Substitutions at the interface between an antibody Fv and a barstar domain

The target is a barstar (barnase inhibitor) domain-containing protein, with the sequence: MSASDPLRTLGEHASVTHMKVIRLDASGWRSPEDFYSALLPQLEAPDWHGRNLNALEESLRDGDINKVEPPFKVVVKDAPSEMGDFLSEVAAVFNDVRDATRAEISFEAI

The starting binder is an antibody Fv, with these heavy and light variable domains: VH: QVQLQQSGPELEKPGASVKISCKASGYGASDAIINWVKQSHGKSLEWIGLIDLGNGSTSYNQKFRGKATLTVDKSSSTAYMDLLSLTSEDSAVYFCARNSFALPMIGYWGSGTPVTVSS VL: DIELTQSPAIMSASPGEKVTMTCSASSSVKHLHWYQQKSGTSPKRWIYDASNLFSGVPGRFSGSGSGNSYSLTISSVEAEDDATYYCQQKYDSIFTFGSGTKVEIK

A model of the two together, with the target as the first chain:
């Protein structure tokens, strides 16, 4: 929708479509609660959005809850190792939603 | 996808009991909160109570205490409602309905179980 | 216990008319939702938290209100809007439905 896109081949223009990247600095995280506190505002989720994986999966599947809509990518940087199991579950939720709805969402911990 | 499958229609005599079921499937089914709602013909919706499928906790509308009992089979994610000492006033469609996890509301409804109490 | 009273109980409208129905709470509520129920079917989620439409709900629907006074408006009714509309709130672990407004389209 931008009026000023640089000209490219048709394939390159299609591949440069807008993709929101949500970057979260996890270096100070101590629990899953820190993840929700960081992510939910970036999705423009309602104040009362549940803080658990079932609620996240529901709002990712149901495009009417959070104001930020696909396509987007969530990148979590520098998470402590004790957060690894939880973040693997988050990645599984993103995969499950993408597989079930074909929504253009992804999750990566780096 | 989220589904709530309710048991079929029931025809009972006054004084009998009936047990109807609601099986939850789809994401989060084992942690779902299931509401039961009564709708008599031509009348409004009346909340009976709820049960947490994950831990069995219940909450009841005071009007239905002693009339309705809610239970769960956790292994099958199935909620049950027993209606006791049936009278003609218990004739209704009984819906099960699952709470949204993200929103403070009922998110998904079953198709309803008709219960008819006739003399 | 919070009671939700809807008005009117029944209304008739012709296609194209604007209709407004109300839901009054006996005390202030925090989150008020609306469901549509067509005859012979289960209720469907319609509007959440007073004013947010679910996917598939036509744009002619709107909701407003806060505290103990809420309304649902259809700007230009269509035949498919023939249904009963229920408001609902949750306080603690107790759910309350409104008395319902039946909309009949001529």
């Amino acid at each position: 929708m931008s009026a000023s896109d640089p000209l490219r081949t048709l394939g390159e223009h299609a591949s440069v479509t807008h993709m929101k990247v949500i970057r979260l600095d996890a270096s100070g995280w101590r629990s899953p609660e820190d993840f929700y506190s960081a992510l939910l505002p970036q999705l423009e989720a309602p104040d009362w959005h549940g803080r658990n994986l079932n609620a996240l999966e529901e709002s990712l599947r149901d495009g009417d809850i959070n104001k930020v809509e696909p396509p987007f990518k969530v990148v979590v940087k520098d998470a402590p190792s004790e957060m690894g199991d939880f973040l693997s579950e988050v990645a599984a939720v993103f995969n499950d939603v993408r597989d079930a709805t074909r929504a253009e969402i992804s999750f990566e911990a780096i | 996808q989220v589904q709530l499958q309710q048991s079929g229609p029931e025809l009972e005599k006054p004084g009998a009991s009936v047990k109807i079921s609601c099986k939850a499937s789809g994401y989060g089914a084992s942690d779902a909160i299931i509401n039961w709602v009564k709708q008599s013909h031509g009348k409004s919706l009346e909340w009976i109570g709820l049960i947490d499928l994950g831990n069995g906790s219940t909450s009841y509308n005071q009007k239905f205490r002693g009339k309705a009992t809610l239970t769960v089979d956790k292994s099958s994610s199935t909620a049950y409602m027993d209606l006791l000492s049936l009278t003609s006033e218990d004739s209704a469609v009984y819906f099960c309905a699952r709470n949204s996890f993200a929103l403070p509301m009922i998110g998904y409804w079953g198709s309803g179980t008709p219960v008819t109490v006739s003399s | 216990d919070i009671e939700l009273t809807q008005s009117p109980a029944i209304m008739s409208a012709s296609p194209g008319e604007k209709v407004t129905m109300t839901c009054s709470a006996s005390s202030s509520v925090k989150h008020l939702h609306w469901y549509q129920q067509k005859s012979g079917t289960s209720p469907k989620r319609w509007i959440y938290d007073a004013s947010n439409l679910f996917s598939g709900v036509p744009g002619r629907f709107s909701g407003s209100g806060s505290g103990n006074s809420y309304s649902l408006t259809i700007s230009s009714v269509e035949a498919e809007d023939d249904a009963t509309y229920y408001c609902q709130q949750k306080y603690d672990s107790i759910f309350t439905f409104g008395s319902g407004t039946k909309v009949e389209i001529k």

The site combines helical target residues, including N54, A55, E57, E58 and D96, with loop residues such as W48, G50, D62, D64 and I65. In the starting design, CDR-H3 lies across both parts, CDR-H1 meets the helical side, and the light chain faces the loops. Binder residues are always marked heavy or light and are numbered sequentially along each chain; unmarked residues belong to the target. All structures and binding outcomes are computational estimates, and none has been measured.

The first variant, heavy D31→L, replaces a CDR-H1 aspartate that hydrogen bonds to target N54. It is predicted to bind less tightly than the starting design, which remains the running best. No reliable pose emerges, but leucine cannot supply that hydrogen bond, a plausible cause.

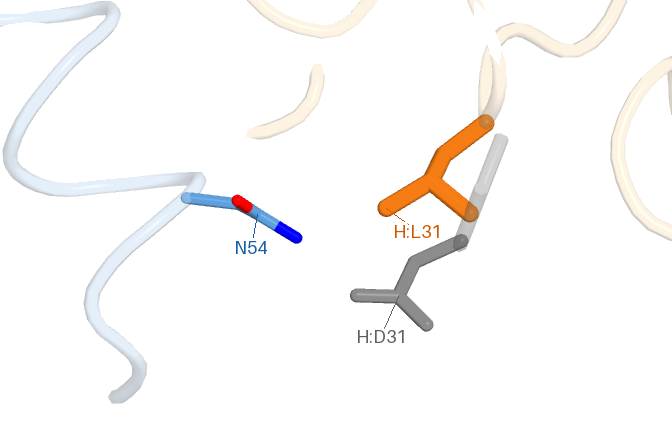
Heavy D31→L beside target N54, with the old side chain gray, the new one orange and target residues blue. Here and below, any dashes link polar atoms that lie close in one sampled model; the discussion ignores those that don't recur across predictions.

Heavy F101→S changes a CDR-H3 residue that rests against N54 and A55 and hydrogen bonds to E58 through its backbone. Predicted target engagement is greatly reduced. The binder's placement becomes uncertain, perhaps because serine cannot cover the helix as the ring does.

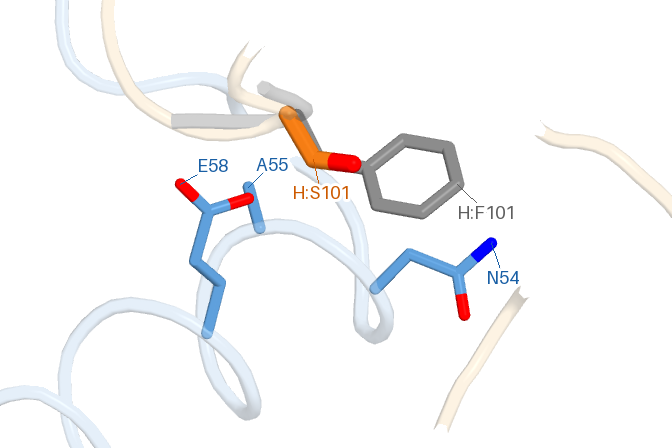
Heavy F101→S with target N54, A55 and E58.

Heavy F101→Q alters the same position, alongside light S93→D in CDR-L3, which has no steady target contact. Following these substitutions, the modelled complex is much less stable. It has no dependable pose; loss of the ring is the likelier cause, though the added charge may contribute.

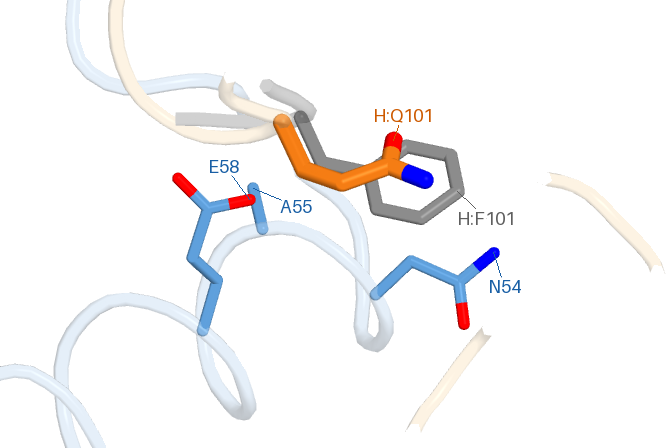
Heavy F101→Q with target N54, A55 and E58.

Heavy A102→M lengthens a side chain lying against A55 and I65, while light Y48→K replaces a framework tyrosine that touches W48 and hydrogen bonds to the D64 backbone. The pair is expected to weaken the complex severely. The geometry is unresolved, and either crowding by methionine or lost aromatic packing could be responsible.

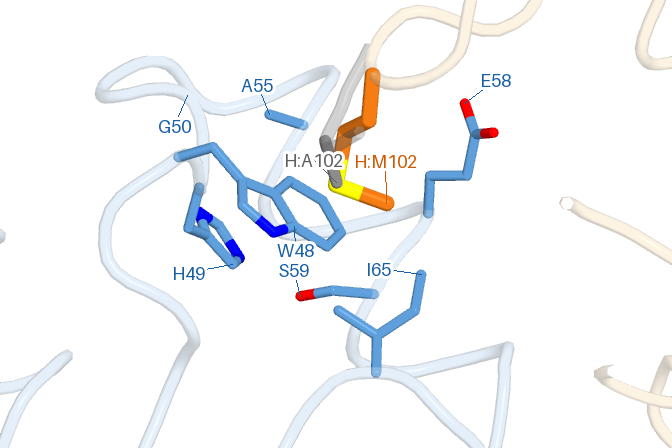
Heavy A102→M among target W48, G50, A55, E58 and I65.

Heavy Y27→K replaces a CDR-H1 tyrosine lying against E57, E58 and R61. The prediction is that this is probably a better binder, and it becomes the running best. The lysine forms salt bridges with E57 and D96, suggesting that a positive charge suits this acidic patch. Elsewhere, heavy R98 gains a salt bridge with E58, heavy A102 a backbone hydrogen bond with G50, and heavy Q1 a contact with R61.

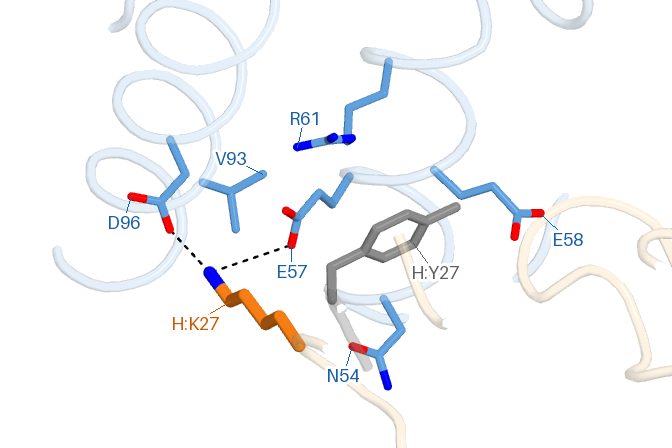
Heavy Y27→K with target E57, E58, R61 and D96.

Heavy S100→V removes a hydroxyl bonded to E58, and heavy F101→I removes the ring that now meets N54, A55 and E58. In short, the prediction is far worse. No pose is trustworthy, but valine cannot replace the hydroxyl, and adjacent β-branched residues may distort the loop.

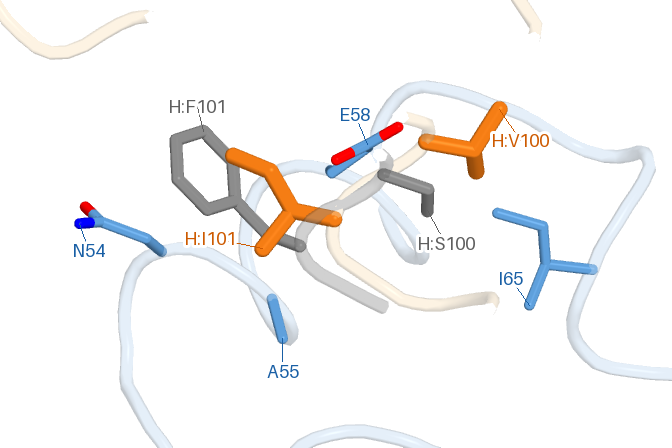
Heavy S100→V and F101→I with target N54, A55, E58 and I65.

Heavy S100→N changes the same partner of E58, while heavy L103→V shortens a leucine touching P46, W48 and I65. This variant is predicted to bind less tightly than the running best. Asparagine still bonds to E58, as heavy Y108 now does, and valine reaches W48 and I65 but not P46. Reduced hydrophobic packing may explain the loss, although neither substitution is tested alone.

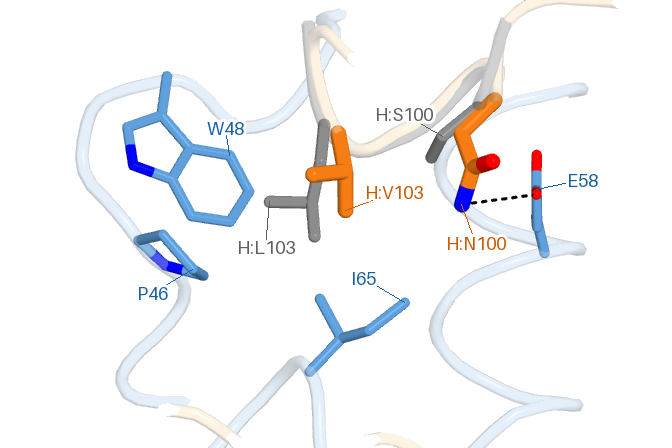
Heavy S100→N and L103→V with target P46, W48, E58 and I65.

Heavy P104→N replaces a proline resting on W48, and light Y91→E changes a CDR-L3 residue without steady target contact. Predicted engagement is greatly improved, and both are carried forward. Neither new residue holds a target contact, but the heavy L103 backbone gains a hydrogen bond to W48, while heavy Q1 leaves R61. Removing proline may let the loop adjust, yet the contacts cannot assign the gain to either substitution.

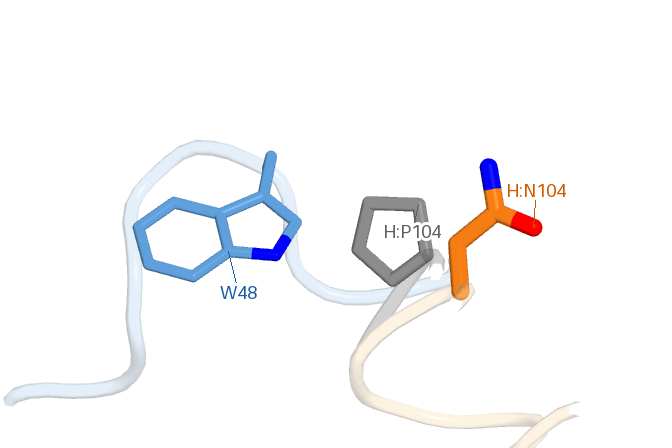
Heavy P104→N beside target W48.

Heavy S100→G deletes the side chain bonded to E58, and heavy Y108→N replaces a tyrosine that now touches E58 and bonds to D62. Afterwards, the modelled complex is far less stable. Its arrangement is uncertain, possibly because both acidic residues lose partners while glycine loosens the loop.

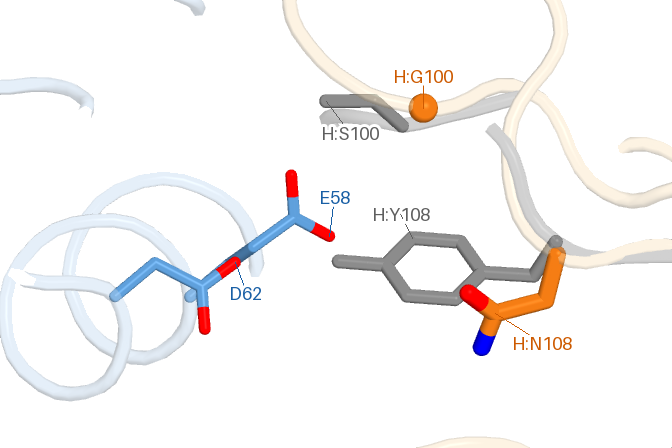
Heavy S100→G and Y108→N, overlaid on the earlier pose, with target E58 and D62.

Light Y48→K is next paired with light L53→N in CDR-L2. The tyrosine contacts W48 and bonds to the backbones of D64 and I65, whereas the leucine only grazes D64. The pair is expected to weaken the complex greatly. No clear pose results, and the tyrosine's more extensive contacts make its loss the stronger suspect.

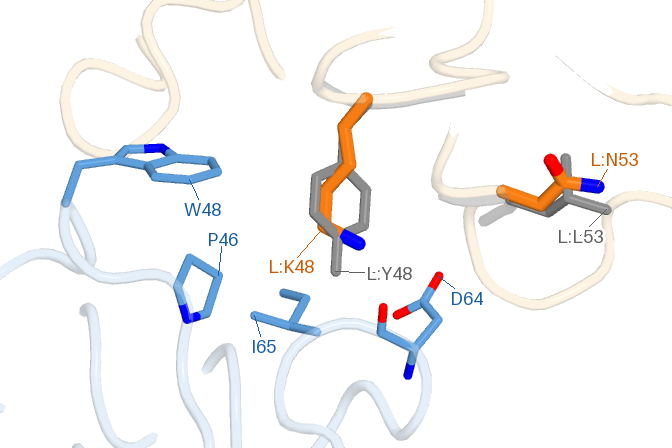
Light Y48→K and L53→N, overlaid on the earlier pose, with target P46, W48, D64 and I65.

Heavy G28→S alters a glycine that brushes N54. Its partner, heavy A102→V, enlarges an alanine nestled among H49, A55, E58 and I65, with backbone bonds to G50 and E58. By prediction, this is probably a much worse binder. It cannot be placed confidently; valine may be too bulky, though the glycine could also matter.

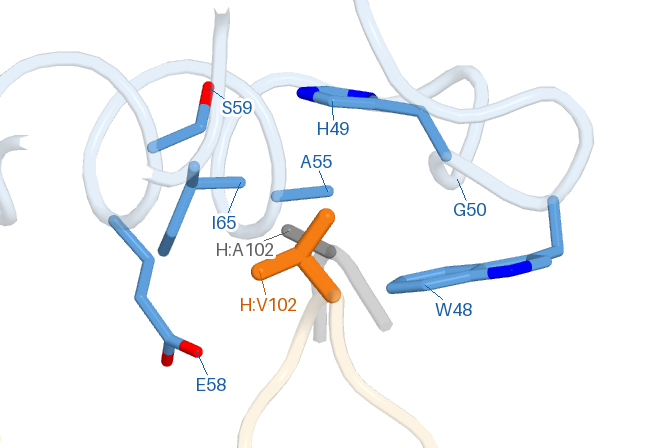
Heavy A102→V among target H49, G50, A55, E58 and I65.

Heavy D31→S changes the aspartate bonded to N54, and light H31→I replaces a CDR-L1 histidine against W48. Put briefly, the computed outcome is much worse. Serine scarcely reaches N54, while isoleucine still meets W48. Heavy L103 loses its backbone bond to W48 and heavy A102 its packing against E58, losses that apparently outweigh new contacts from light R45 and light F54 to D64.

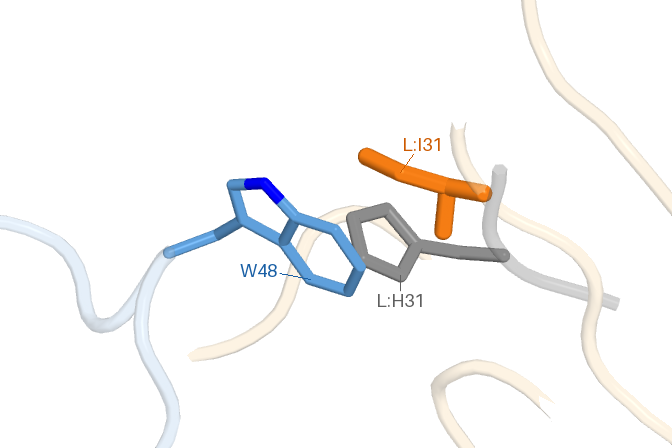
Light H31→I beside target W48.

Heavy N104→M replaces a CDR-H3 asparagine with no persistent target contact. The variant is predicted to bind far less tightly than the running best. It yields no reliable pose, and the contacts do not explain the decline.

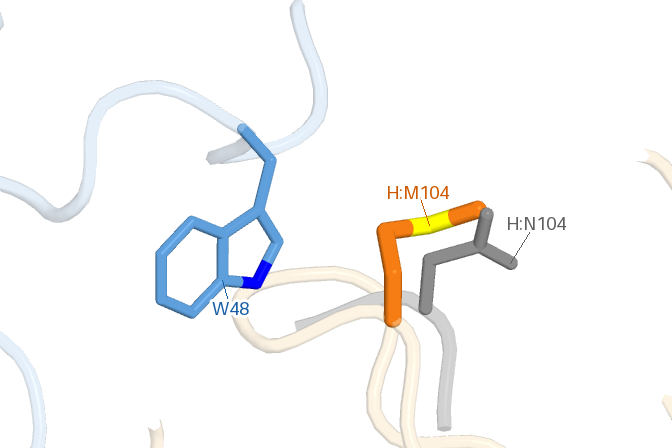
Heavy N104→M beside target W48.

Heavy R98→T removes the arginine paired with E58, and light Y48→M removes the tyrosine engaging W48, D64 and I65. Predicted engagement is sharply reduced. The binder adopts a different pose in which neither new residue steadily touches the target, suggesting that one or both original residues help set its orientation.

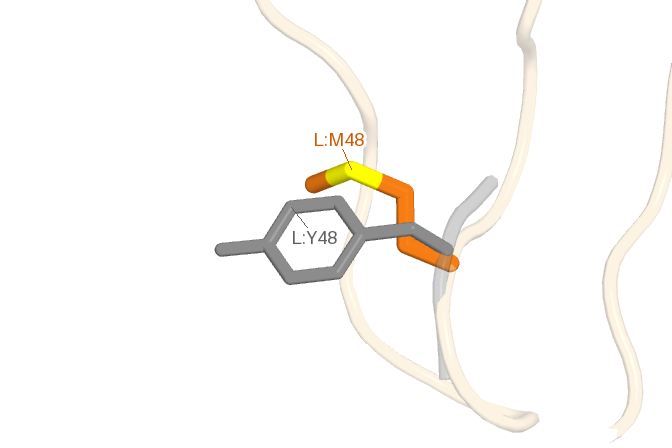
Light Y48→M, with the old binder overlaid on the new pose and no target residue near enough to draw.

Heavy S100→F and heavy F101→Y enlarge, respectively, the serine bonded to E58 and the ring over N54 and A55. With both in place, the modelled complex is much less stable. Its contacts cannot be read with confidence, but the lost serine hydroxyl and added bulk against the helix are both plausible causes.

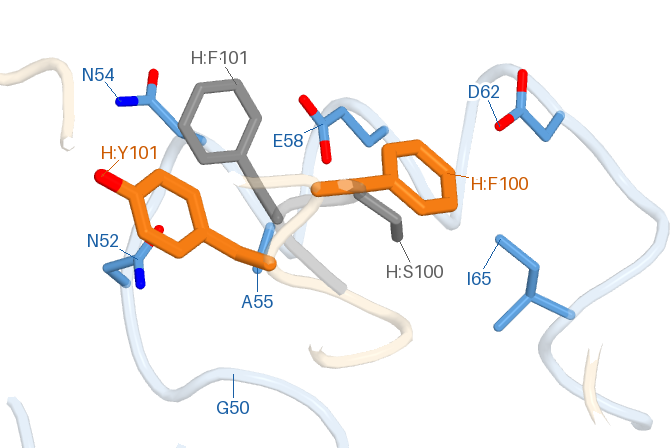
Heavy S100→F and F101→Y with target N52, N54, A55, E58 and D62.

Heavy K27→Y restores tyrosine in place of the lysine bridging E57 and D96, while heavy S57→E changes a CDR-H2 residue lacking steady target contact. Together they are expected to weaken the complex substantially. The pose shifts, neither new residue holds the target, heavy R98 loses its salt bridge, and packing is lost from heavy Y108 to E58 and heavy L103 to W48. This fits a role for the lysine's charge, although the glutamate may share responsibility.

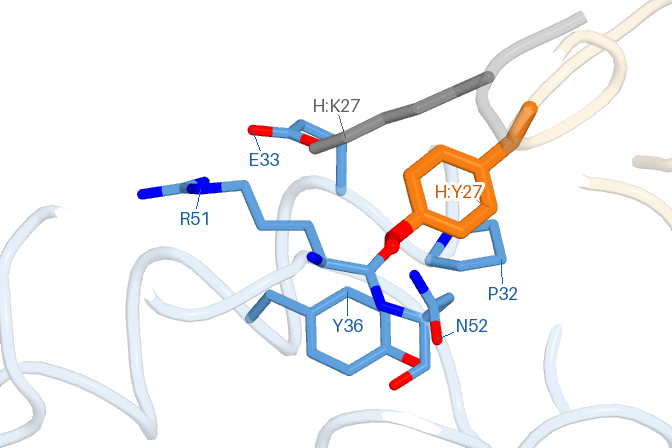
Heavy K27→Y, with the old binder overlaid on the new pose, near target P32, E33, Y36, R51 and N52.

Heavy N104→M is then combined with light K90→E in CDR-L3; neither original residue steadily touches the target. The prediction points to a probably better binder, and both substitutions enter the running best. Methionine lies against W48, and heavy Y108 gains a hydrogen bond to E58. Because methionine alone fares far worse, light K90→E appears to make the difference despite having no steady target contact. An indirect effect on loop conformation is possible, but the contacts do not establish one.

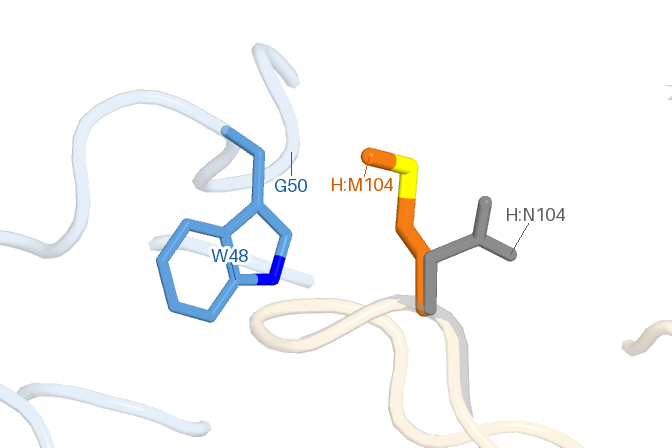
Heavy N104→M with target W48 and G50.

Heavy F101→S and light Y48→I remove the rings lying against the target helix and W48, respectively. In sum, the prediction is far worse. No convincing pose remains, consistent with the loss of aromatic packing on both sides of the site and of the tyrosine's hydrogen bonds.

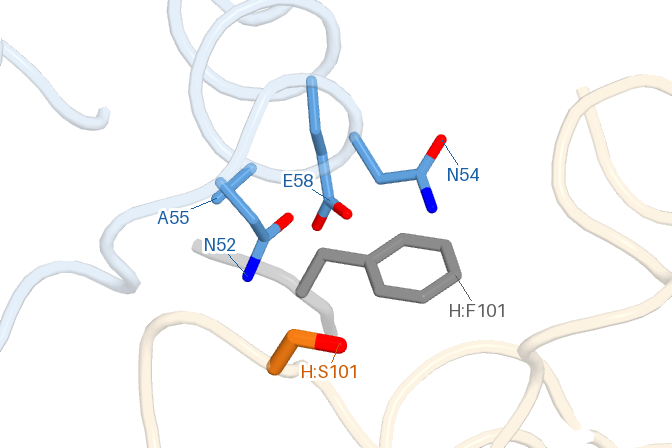
Heavy F101→S, overlaid on the earlier pose, with target N52, N54, A55 and E58.

The overall best design carries heavy Y27→K, heavy P104→M, light K90→E and light Y91→E, and is predicted to bind far better than the start, with a confidently modelled interface. Its sequence is: VH: QVQLQQSGPELEKPGASVKISCKASGKGASDAIINWVKQSHGKSLEWIGLIDLGNGSTSYNQKFRGKATLTVDKSSSTAYMDLLSLTSEDSAVYFCARNSFALMMIGYWGSGTPVTVSS VL: DIELTQSPAIMSASPGEKVTMTCSASSSVKHLHWYQQKSGTSPKRWIYDASNLFSGVPGRFSGSGSGNSYSLTISSVEAEDDATYYCQQEEDSIFTFGSGTKVEIK

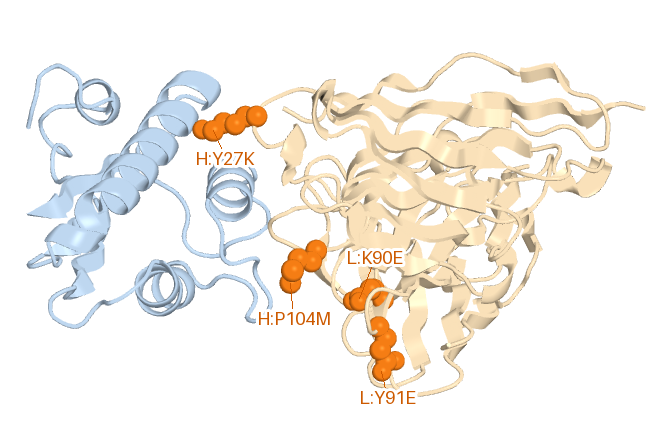
The final complex, with the target pale blue, the binder pale orange and side chains that differ from the start as orange spheres.

Against this target, the predictions favor positive charges and hydrogen bond donors placed at the acidic residues: lysine at heavy 27 for E57 and D96, heavy R98, heavy S100 and heavy Y108 around E58, and light R45 at D62. Along the helix, they favor aspartate at heavy 31 for N54, phenylalanine at heavy 101 and a small alanine at heavy 102. W48 is best surrounded by hydrophobic and aromatic side chains, including heavy L103, light H31 and light Y48, the last of which also bonds to the D64 and I65 backbones. Several of these preferences rest only on paired substitutions or modelled contacts.

The predictions disfavor replacing heavy F101 or light Y48, adding bulk at heavy 100 to 102, and stripping partners from E58. Methionine at heavy 104 is favored only alongside light E90, so that position is best chosen together with CDR-L3, even though the latter makes no steady contact with the target.